The target is a MarR family winged helix-turn-helix transcriptional regulator from Paracoccus.

Target sequence: MSLSPLPTSLAGLLHVTSRALSRSIEERTRDRALSSSQWRLLVVLLKQGPMRQVRLAEALGVEPISVSRLVDRMVQSGWVERTADPDDRRAHIVHPTPRATASLASLGNVAEATADLALADFSPQERADLVAMLRRLRLAERRALSGDRERQPAPGAHPDRLRPARPGGGLRGGREPPRRGG

Starting minibinder: GTGPFKELKKQVEDYLKEKKAEGDPDLDDMIAELEDDLRQFDEALNEYIDALGKSDETRLEAFVKLILMRTDLKESFMALQAIARRSAAKKAA

Predicted starting complex, target first:
Amino acid sequence: MSLSPLPTSLAGLLHVTSRALSRSIEERTRDRALSSSQWRLLVVLLKQGPMRQVRLAEALGVEPISVSRLVDRMVQSGWVERTADPDDRRAHIVHPTPRATASLASLGNVAEATADLALADFSPQERADLVAMLRRLRLAERRALSGDRERQPAPGAHPDRLRPARPGGGLRGGREPPRRGG
Amino acid sequence: GTGPFKELKKQVEDYLKEKKAEGDPDLDDMIAELEDDLRQFDEALNEYIDALGKSDETRLEAFVKLILMRTDLKESFMALQAIARRSAAKKAA
């Protein structure tokens, strides 16, 4: 592991921080031999239910080939299984196995435990502010991507305040920095 | 039991009612996000309650989903509280 000084850019800080949190998750799942990517995939399936592999790639924010490889490994390890989609026999629906459900149940709330440790030196107010700012950033990014491209500006009605419209990145577990739209 | 989950649901519902009545447009996006998380949490809670009379596997699956949705709900709730504090302070200045 290369331990370098913290980057000063926002995108760099988010990337490094996300990688550190992923390592913390892997430490908590070590006894189950689950990587952070495998854990995230299982969380998506348990929250949203079985789904097509292409939709799973969209939910995880990664390329379809990366999900295909990940699902292949997880089928081999007994964490998920594939079934044919009745509406398209060339598509597969990915299901968590009972072993996966039991393992996540026994791990408890890994996301909460990871955050509690990482933010131990933060006050409750600081934790709330950090989460709020990250959610604002994500909402701005979603709005930019959801097709407001022909929407006219609403001049003159804007209240007087300091509210930047710049999104950041690092909420993805992907290999590339996120694209940000303001 | 399900008591703490129902208490959280009520707490969030009461807070949403208060913030929607205030009508601050700077909160609209986060109110919508919290409402969506509350809906999903409530669905998961009802599924868990329904699962109490079913197989161990069904109960466990419903419980895991409920815990995951509780985490999302708590985060959205905390985020709206923080944004509301900032918006109120900004208007007072």

Every structure here was predicted, and every binding outcome was computed from those structures rather than measured.

## Mutant 1: position 79

The first replacement was A to M at position 79, in binder helix 3, where alanine sat against target A132. Compared with the parent sequence, the best design so far, this was predicted to make a poorer binder. The mutant could not be placed reliably, but methionine may have been too long for such a close approach between helices.

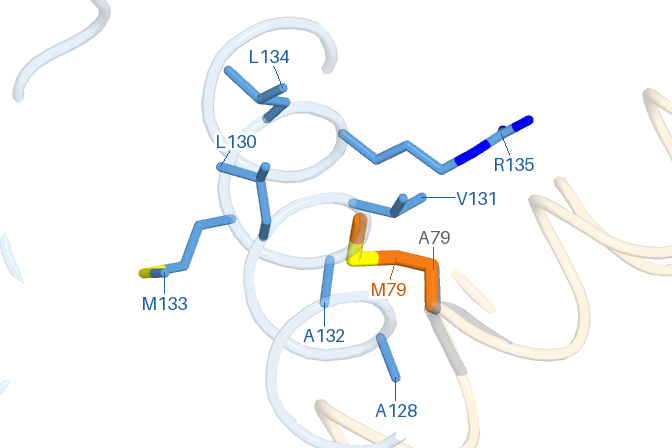
A to M at position 79, overlaid on the parent pose, with the old side chain gray, the new one orange and target residues including A128, A132 and R135 blue. In every panel, a dashed line is a polar contact in that particular model; the description keeps to bonds found in a majority of the models.

## Mutant 2: positions 64, 69 and 83

Next came V to L at position 64, M to T at 69 and I to D at 83. On the target, the valine had touched A105, the methionine K47, and the isoleucine A132 and R136. With these swapped in, predicted binding ended up weaker. No dependable pose emerged, though putting a charge into the isoleucine's nonpolar contact was one plausible cost.

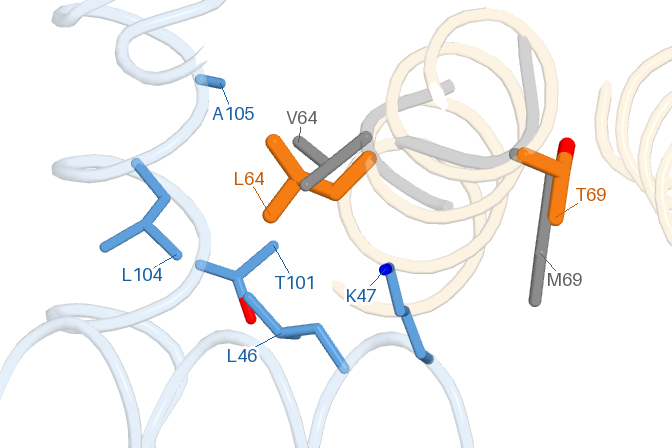
V to L at position 64 and M to T at 69, overlaid on the parent pose near target L46, K47 and A105.

## Mutant 3: position 57

E to W at position 57 changed a helix 3 residue that only grazed target P98. It was a predicted loss for binding. The tryptophan's placement was uncertain, so contacts offered no explanation.

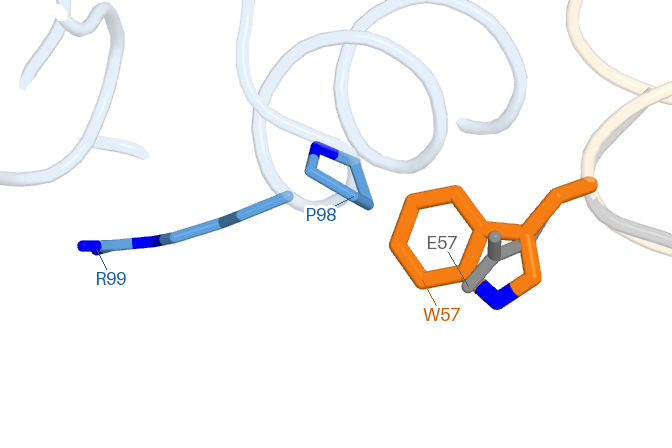
E to W at position 57, overlaid on the parent pose beside target P98 and R99.

## Mutant 4: positions 60, 72 and 83

This mutant combined L to G at position 60, D to A at 72 and I to E at 83. The leucine had rested on target T101, A102 and A105, the aspartate had formed a salt bridge with K47, and the isoleucine had met A132 and R136. The variant was modelled to bind worse, with no trustworthy pose. Any of the three could have hurt, since glycine removes packing and destabilizes helices, alanine cannot pair with lysine, and glutamate adds charge to a nonpolar contact.

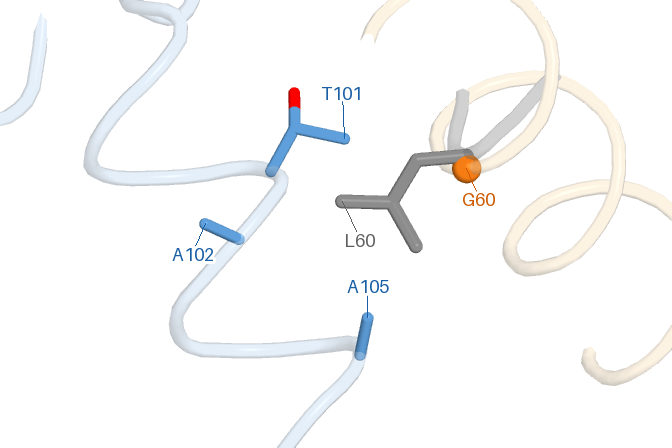
L to G at position 60, overlaid on the parent pose against target T101, A102 and A105.

## Mutant 5: positions 60, 71 and 86

The replacements were L to Q at position 60, T to K at 71 and R to Y at 86. Binder L60 had covered target T101, A102 and A105, T71 had hydrogen-bonded to target E112, and R86 had sat near the similarly charged target R136. Predicted affinity was neither gained nor lost, and the starting design remained the parent. Relief of charge repulsion might have offset lost contacts, but the pose was too uncertain to tell.

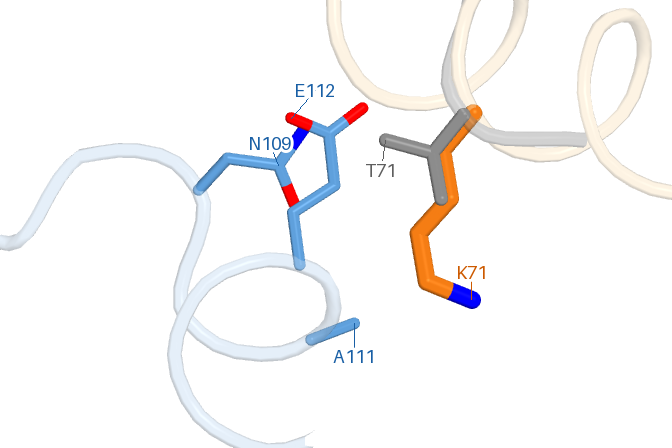
T to K at position 71, overlaid on the parent pose near target N109 and E112.

## Mutant 6: positions 30 and 82

M to Y at position 30, in helix 2, came with A to E at 82, in helix 3. The methionine had leaned on target R135 and L139, and the alanine on target A128. The pair was predicted to leave the binder poorer than its parent. There was no reliable geometry, although glutamate may have been too large and polar for the alanine's spot.

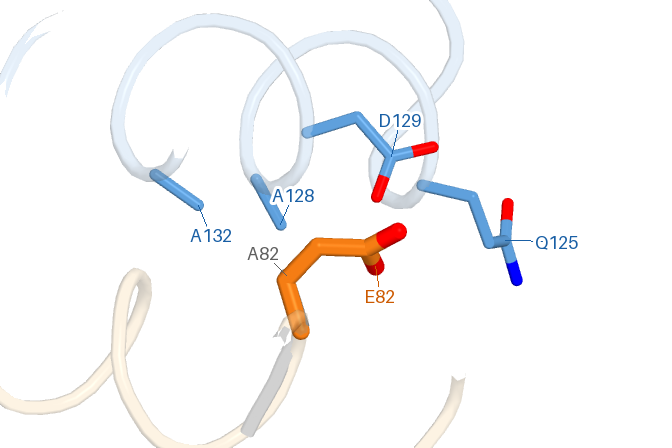
A to E at position 82, overlaid on the parent pose near target A128 and D129.

## Mutant 7: position 75

E to L at position 75 replaced a helix 3 glutamate that only brushed target V131 and R135. With leucine swapped in, the binder came out stronger in the prediction, and this became the parent sequence.

L75 settled against target V131, and the pose shifted so that binder M78 traded V131 for target R127. A hydrophobic side chain probably suited the valine's surface better than a carboxylate, which is costly to take out of water.

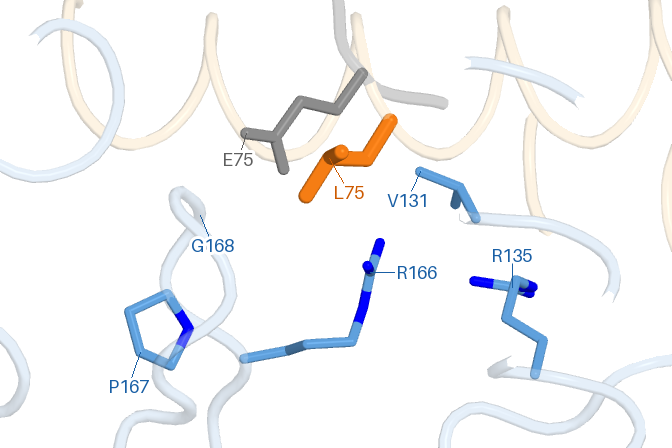
E to L at position 75, with target V131 and R135.

## Mutant 8: positions 61 and 67

E to H at position 61 was paired with I to N at 67, both in helix 3. The glutamate had contacted target T101, while the isoleucine had skimmed target G108 and N109. Together they were a large predicted gain for binding, and both were carried forward.

In a shifted pose, H61 reached target L46 as well as T101, and binder K65 met target K47. N67 stayed at the fringe of target N109. The added packing, the removal of a negative charge or the loss of an exposed hydrophobic group could each have helped, but neither replacement was tested alone.

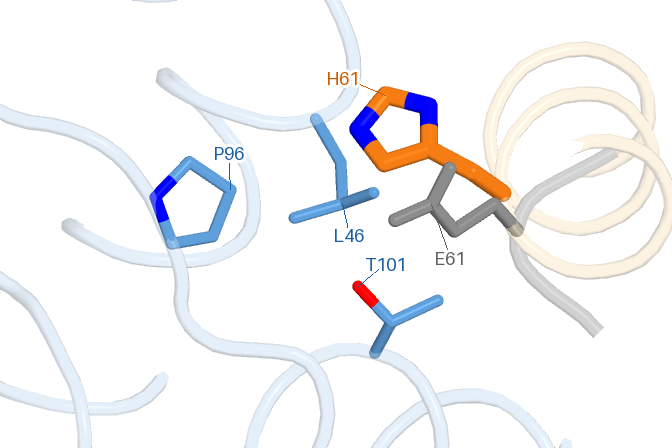
E to H at position 61, with target L46, P96 and T101.

## Mutant 9: positions 2, 33 and 60

This mutant carried T to P at position 2, E to D at 33 and L to Q at 60. The threonine, in helix 1, had no lasting target contact. The glutamate had paired with target R135 and touched L139, and the leucine had covered T101, A102 and A105. The variant was expected to bind about as well as the parent, which was kept.

D33 retained the salt bridge and Q60 still met both alanines, which may explain the tolerance. Their respective contacts with L139 and T101 went, as did that of binder K65 with target K47.

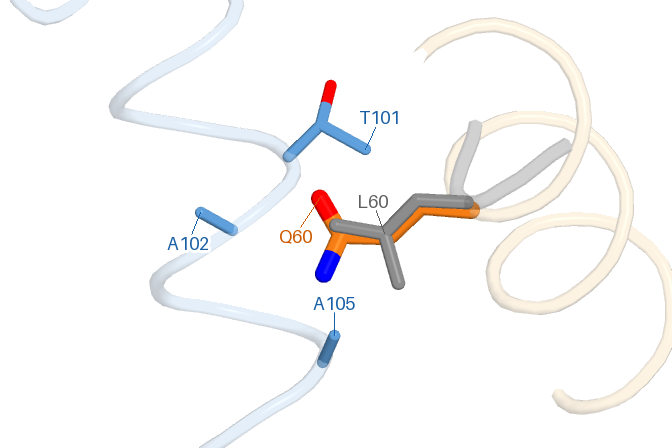
L to Q at position 60, with target T101, A102 and A105.

## Mutant 10: positions 6 and 61

K to R at position 6 changed a helix 1 residue with no consistent target contact, and H to Y at 61 changed the ring lying against target L46 and T101. Computed affinity neither rose nor fell, so the parent stayed. R6 remained off the interface and Y61 kept both partners, suggesting that either ring fitted.

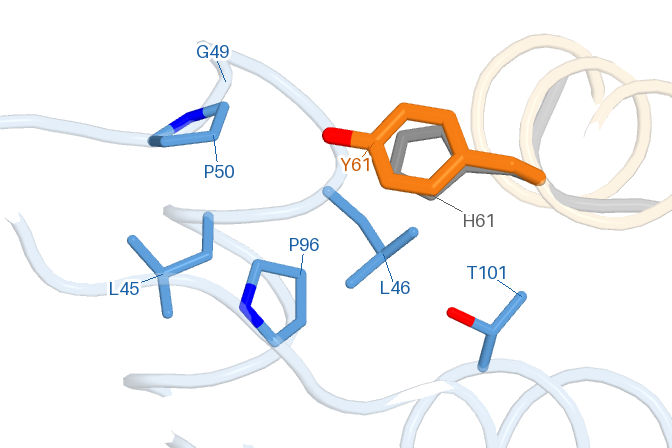
H to Y at position 61, with target L46 and T101.

## Mutant 11: positions 30, 33 and 61

Here the replacements were M to F at position 30, E to F at 33 and H to K at 61. On the target, the methionine had touched R135, the glutamate had bridged to R135 and met L139, and the histidine had contacted L46 and T101. The set was predicted to make a better binder and became the new parent sequence.

F30 spread across target A132, R135 and R136, and F33 across R135, L139 and P164, while K61 hardly reached T101. Aromatic rings can lie along arginine side chains as well as nonpolar ones, so broader helix 2 packing plausibly outweighed the lost salt bridge and histidine contacts. The individual contributions were not separated.

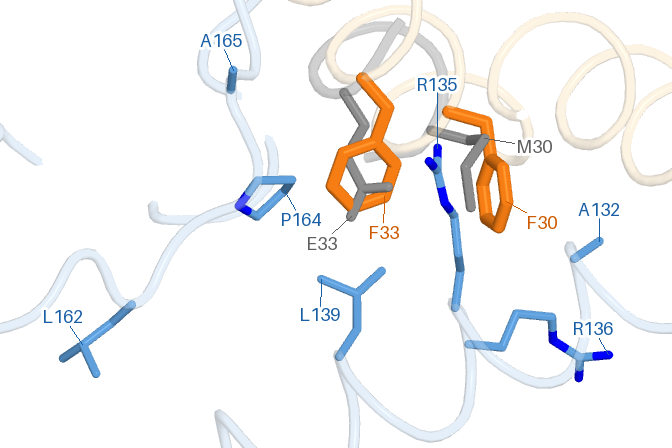
M to F at position 30 and E to F at 33, with target A132, R135, R136, L139 and P164.

## Mutant 12: positions 29, 78 and 79

D to T at position 29 accompanied M to L at 78 and A to N at 79. The aspartate had rested against target L139, the methionine against R127 and A128, and the alanine against A132. With these in place, modelled binding ended up far weaker, and the parent was retained.

T29 lost steady contact, and L78 and N79 made only glancing ones. The shifted binder gained a salt bridge from R86 to target D129 but lost one from K74 to target E112. Its F30 also left target R135, and its A82 left target A128. Taken with mutant 1, this suggested little room at position 79, although the other replacements may have contributed.

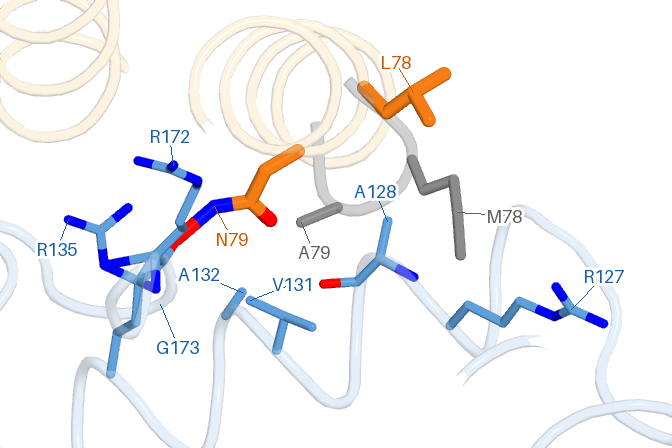
M to L at position 78 and A to N at 79, with target R127, A128, A132 and R135.

## Mutant 13: positions 29 and 71

D to E at position 29 was combined with T to I at 71. The aspartate had touched target L139, and the threonine had hydrogen-bonded to target N109 and E112. This was a computed loss for binding and was not kept.

I71 still lay against both partners but had no hydroxyl to offer. As the pose moved, binder E29 and R70 formed salt bridges with target R143 and E112, respectively, and binder N67 hydrogen-bonded to N109. These additions perhaps failed to repay the loss of threonine's hydrogen bonds.

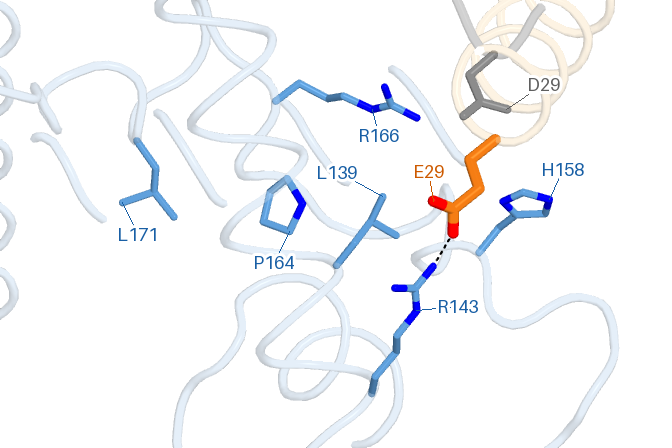
D to E at position 29, with target L139 and R143.

## Mutant 14: positions 30, 68 and 70

The replacements were F to W at position 30, L to V at 68 and R to V at 70. The phenylalanine had covered target A132, R135 and R136, the leucine had met V43 and K47, and the arginine had no stable target partner. The variant was predicted to bind far worse, so the parent stayed.

V68 kept the same partners and V70 found none, while W30 exchanged A132 for L139. In the altered pose, binder F33 traded target R135 for A165, D29 left target L139, and L60 left target T101. The larger ring may have displaced the binder, though two valines could also have destabilized helix 3.

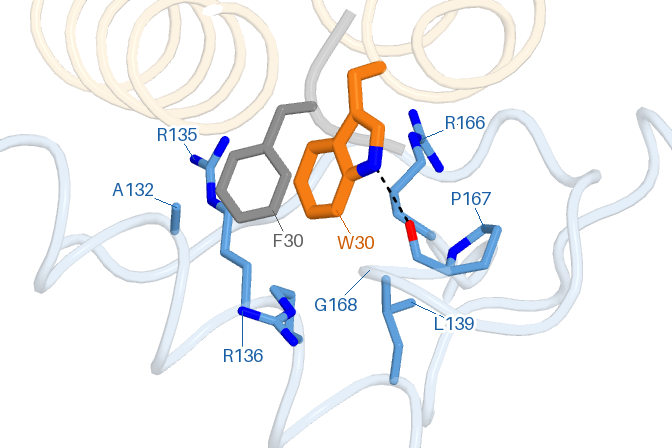
F to W at position 30, with target A132, R135, R136 and L139.

## Mutant 15: position 78

M to A at position 78 shortened a side chain lying against target R127 and A128. Predicted affinity was essentially unchanged, and methionine was kept. A78 only grazed A128, so the longer side chain's contacts apparently added little.

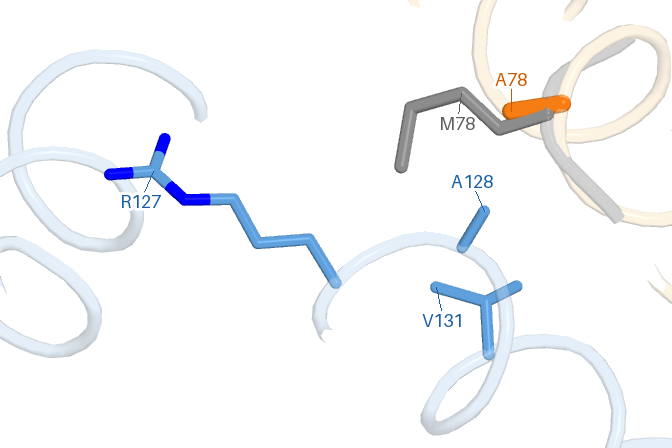
M to A at position 78, with target R127, A128 and V131.

## What the predictions favored

The best design was mutant 11, predicted to bind far better than the start. It carried M to F at position 30, E to F at 33, E to K at 61, I to N at 67 and E to L at 75.

Final sequence: GTGPFKELKKQVEDYLKEKKAEGDPDLDDFIAFLEDDLRQFDEALNEYIDALGKSDETRLKAFVKLNLMRTDLKLSFMALQAIARRSAAKKAA

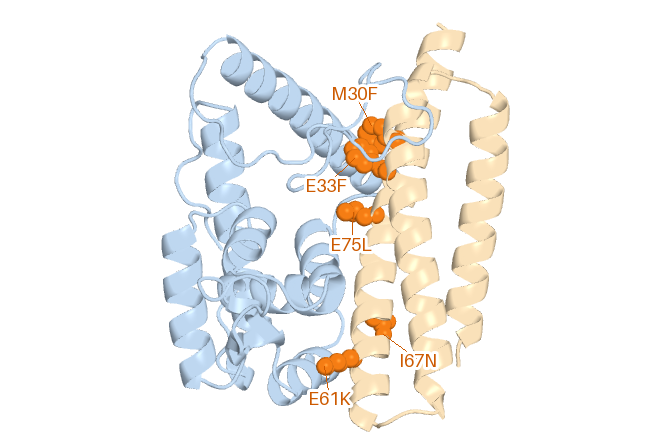
The final complex, with the target pale blue, the binder pale orange and side chains that differ from the start as orange spheres.

The predictions favored nonpolar coverage of the target helix running through V131, A132, R135 and L139. The clearest evidence was for leucine at binder position 75, while phenylalanines at 30 and 33 were supported as part of a combination. Alanines at 79 and 82 and isoleucine at 83 completed that face.

Elsewhere, binder L60, V64 and L68 covered the patch around target V43, L46 and A105. Polar contacts came from binder T71 to target N109 and E112, and from binder D72, K74 and R85 to target K47, E112 and D129, respectively. Binder positions 60, 61 and 78 tolerated some variation.

The predictions argued against methionine at 79 and tryptophan at 57. Less directly, since these came in combinations, they disfavored asparagine at 79, acids at 82 or 83, tryptophan at 30 and isoleucine at 71. Extra salt bridges did not guarantee better predicted binding.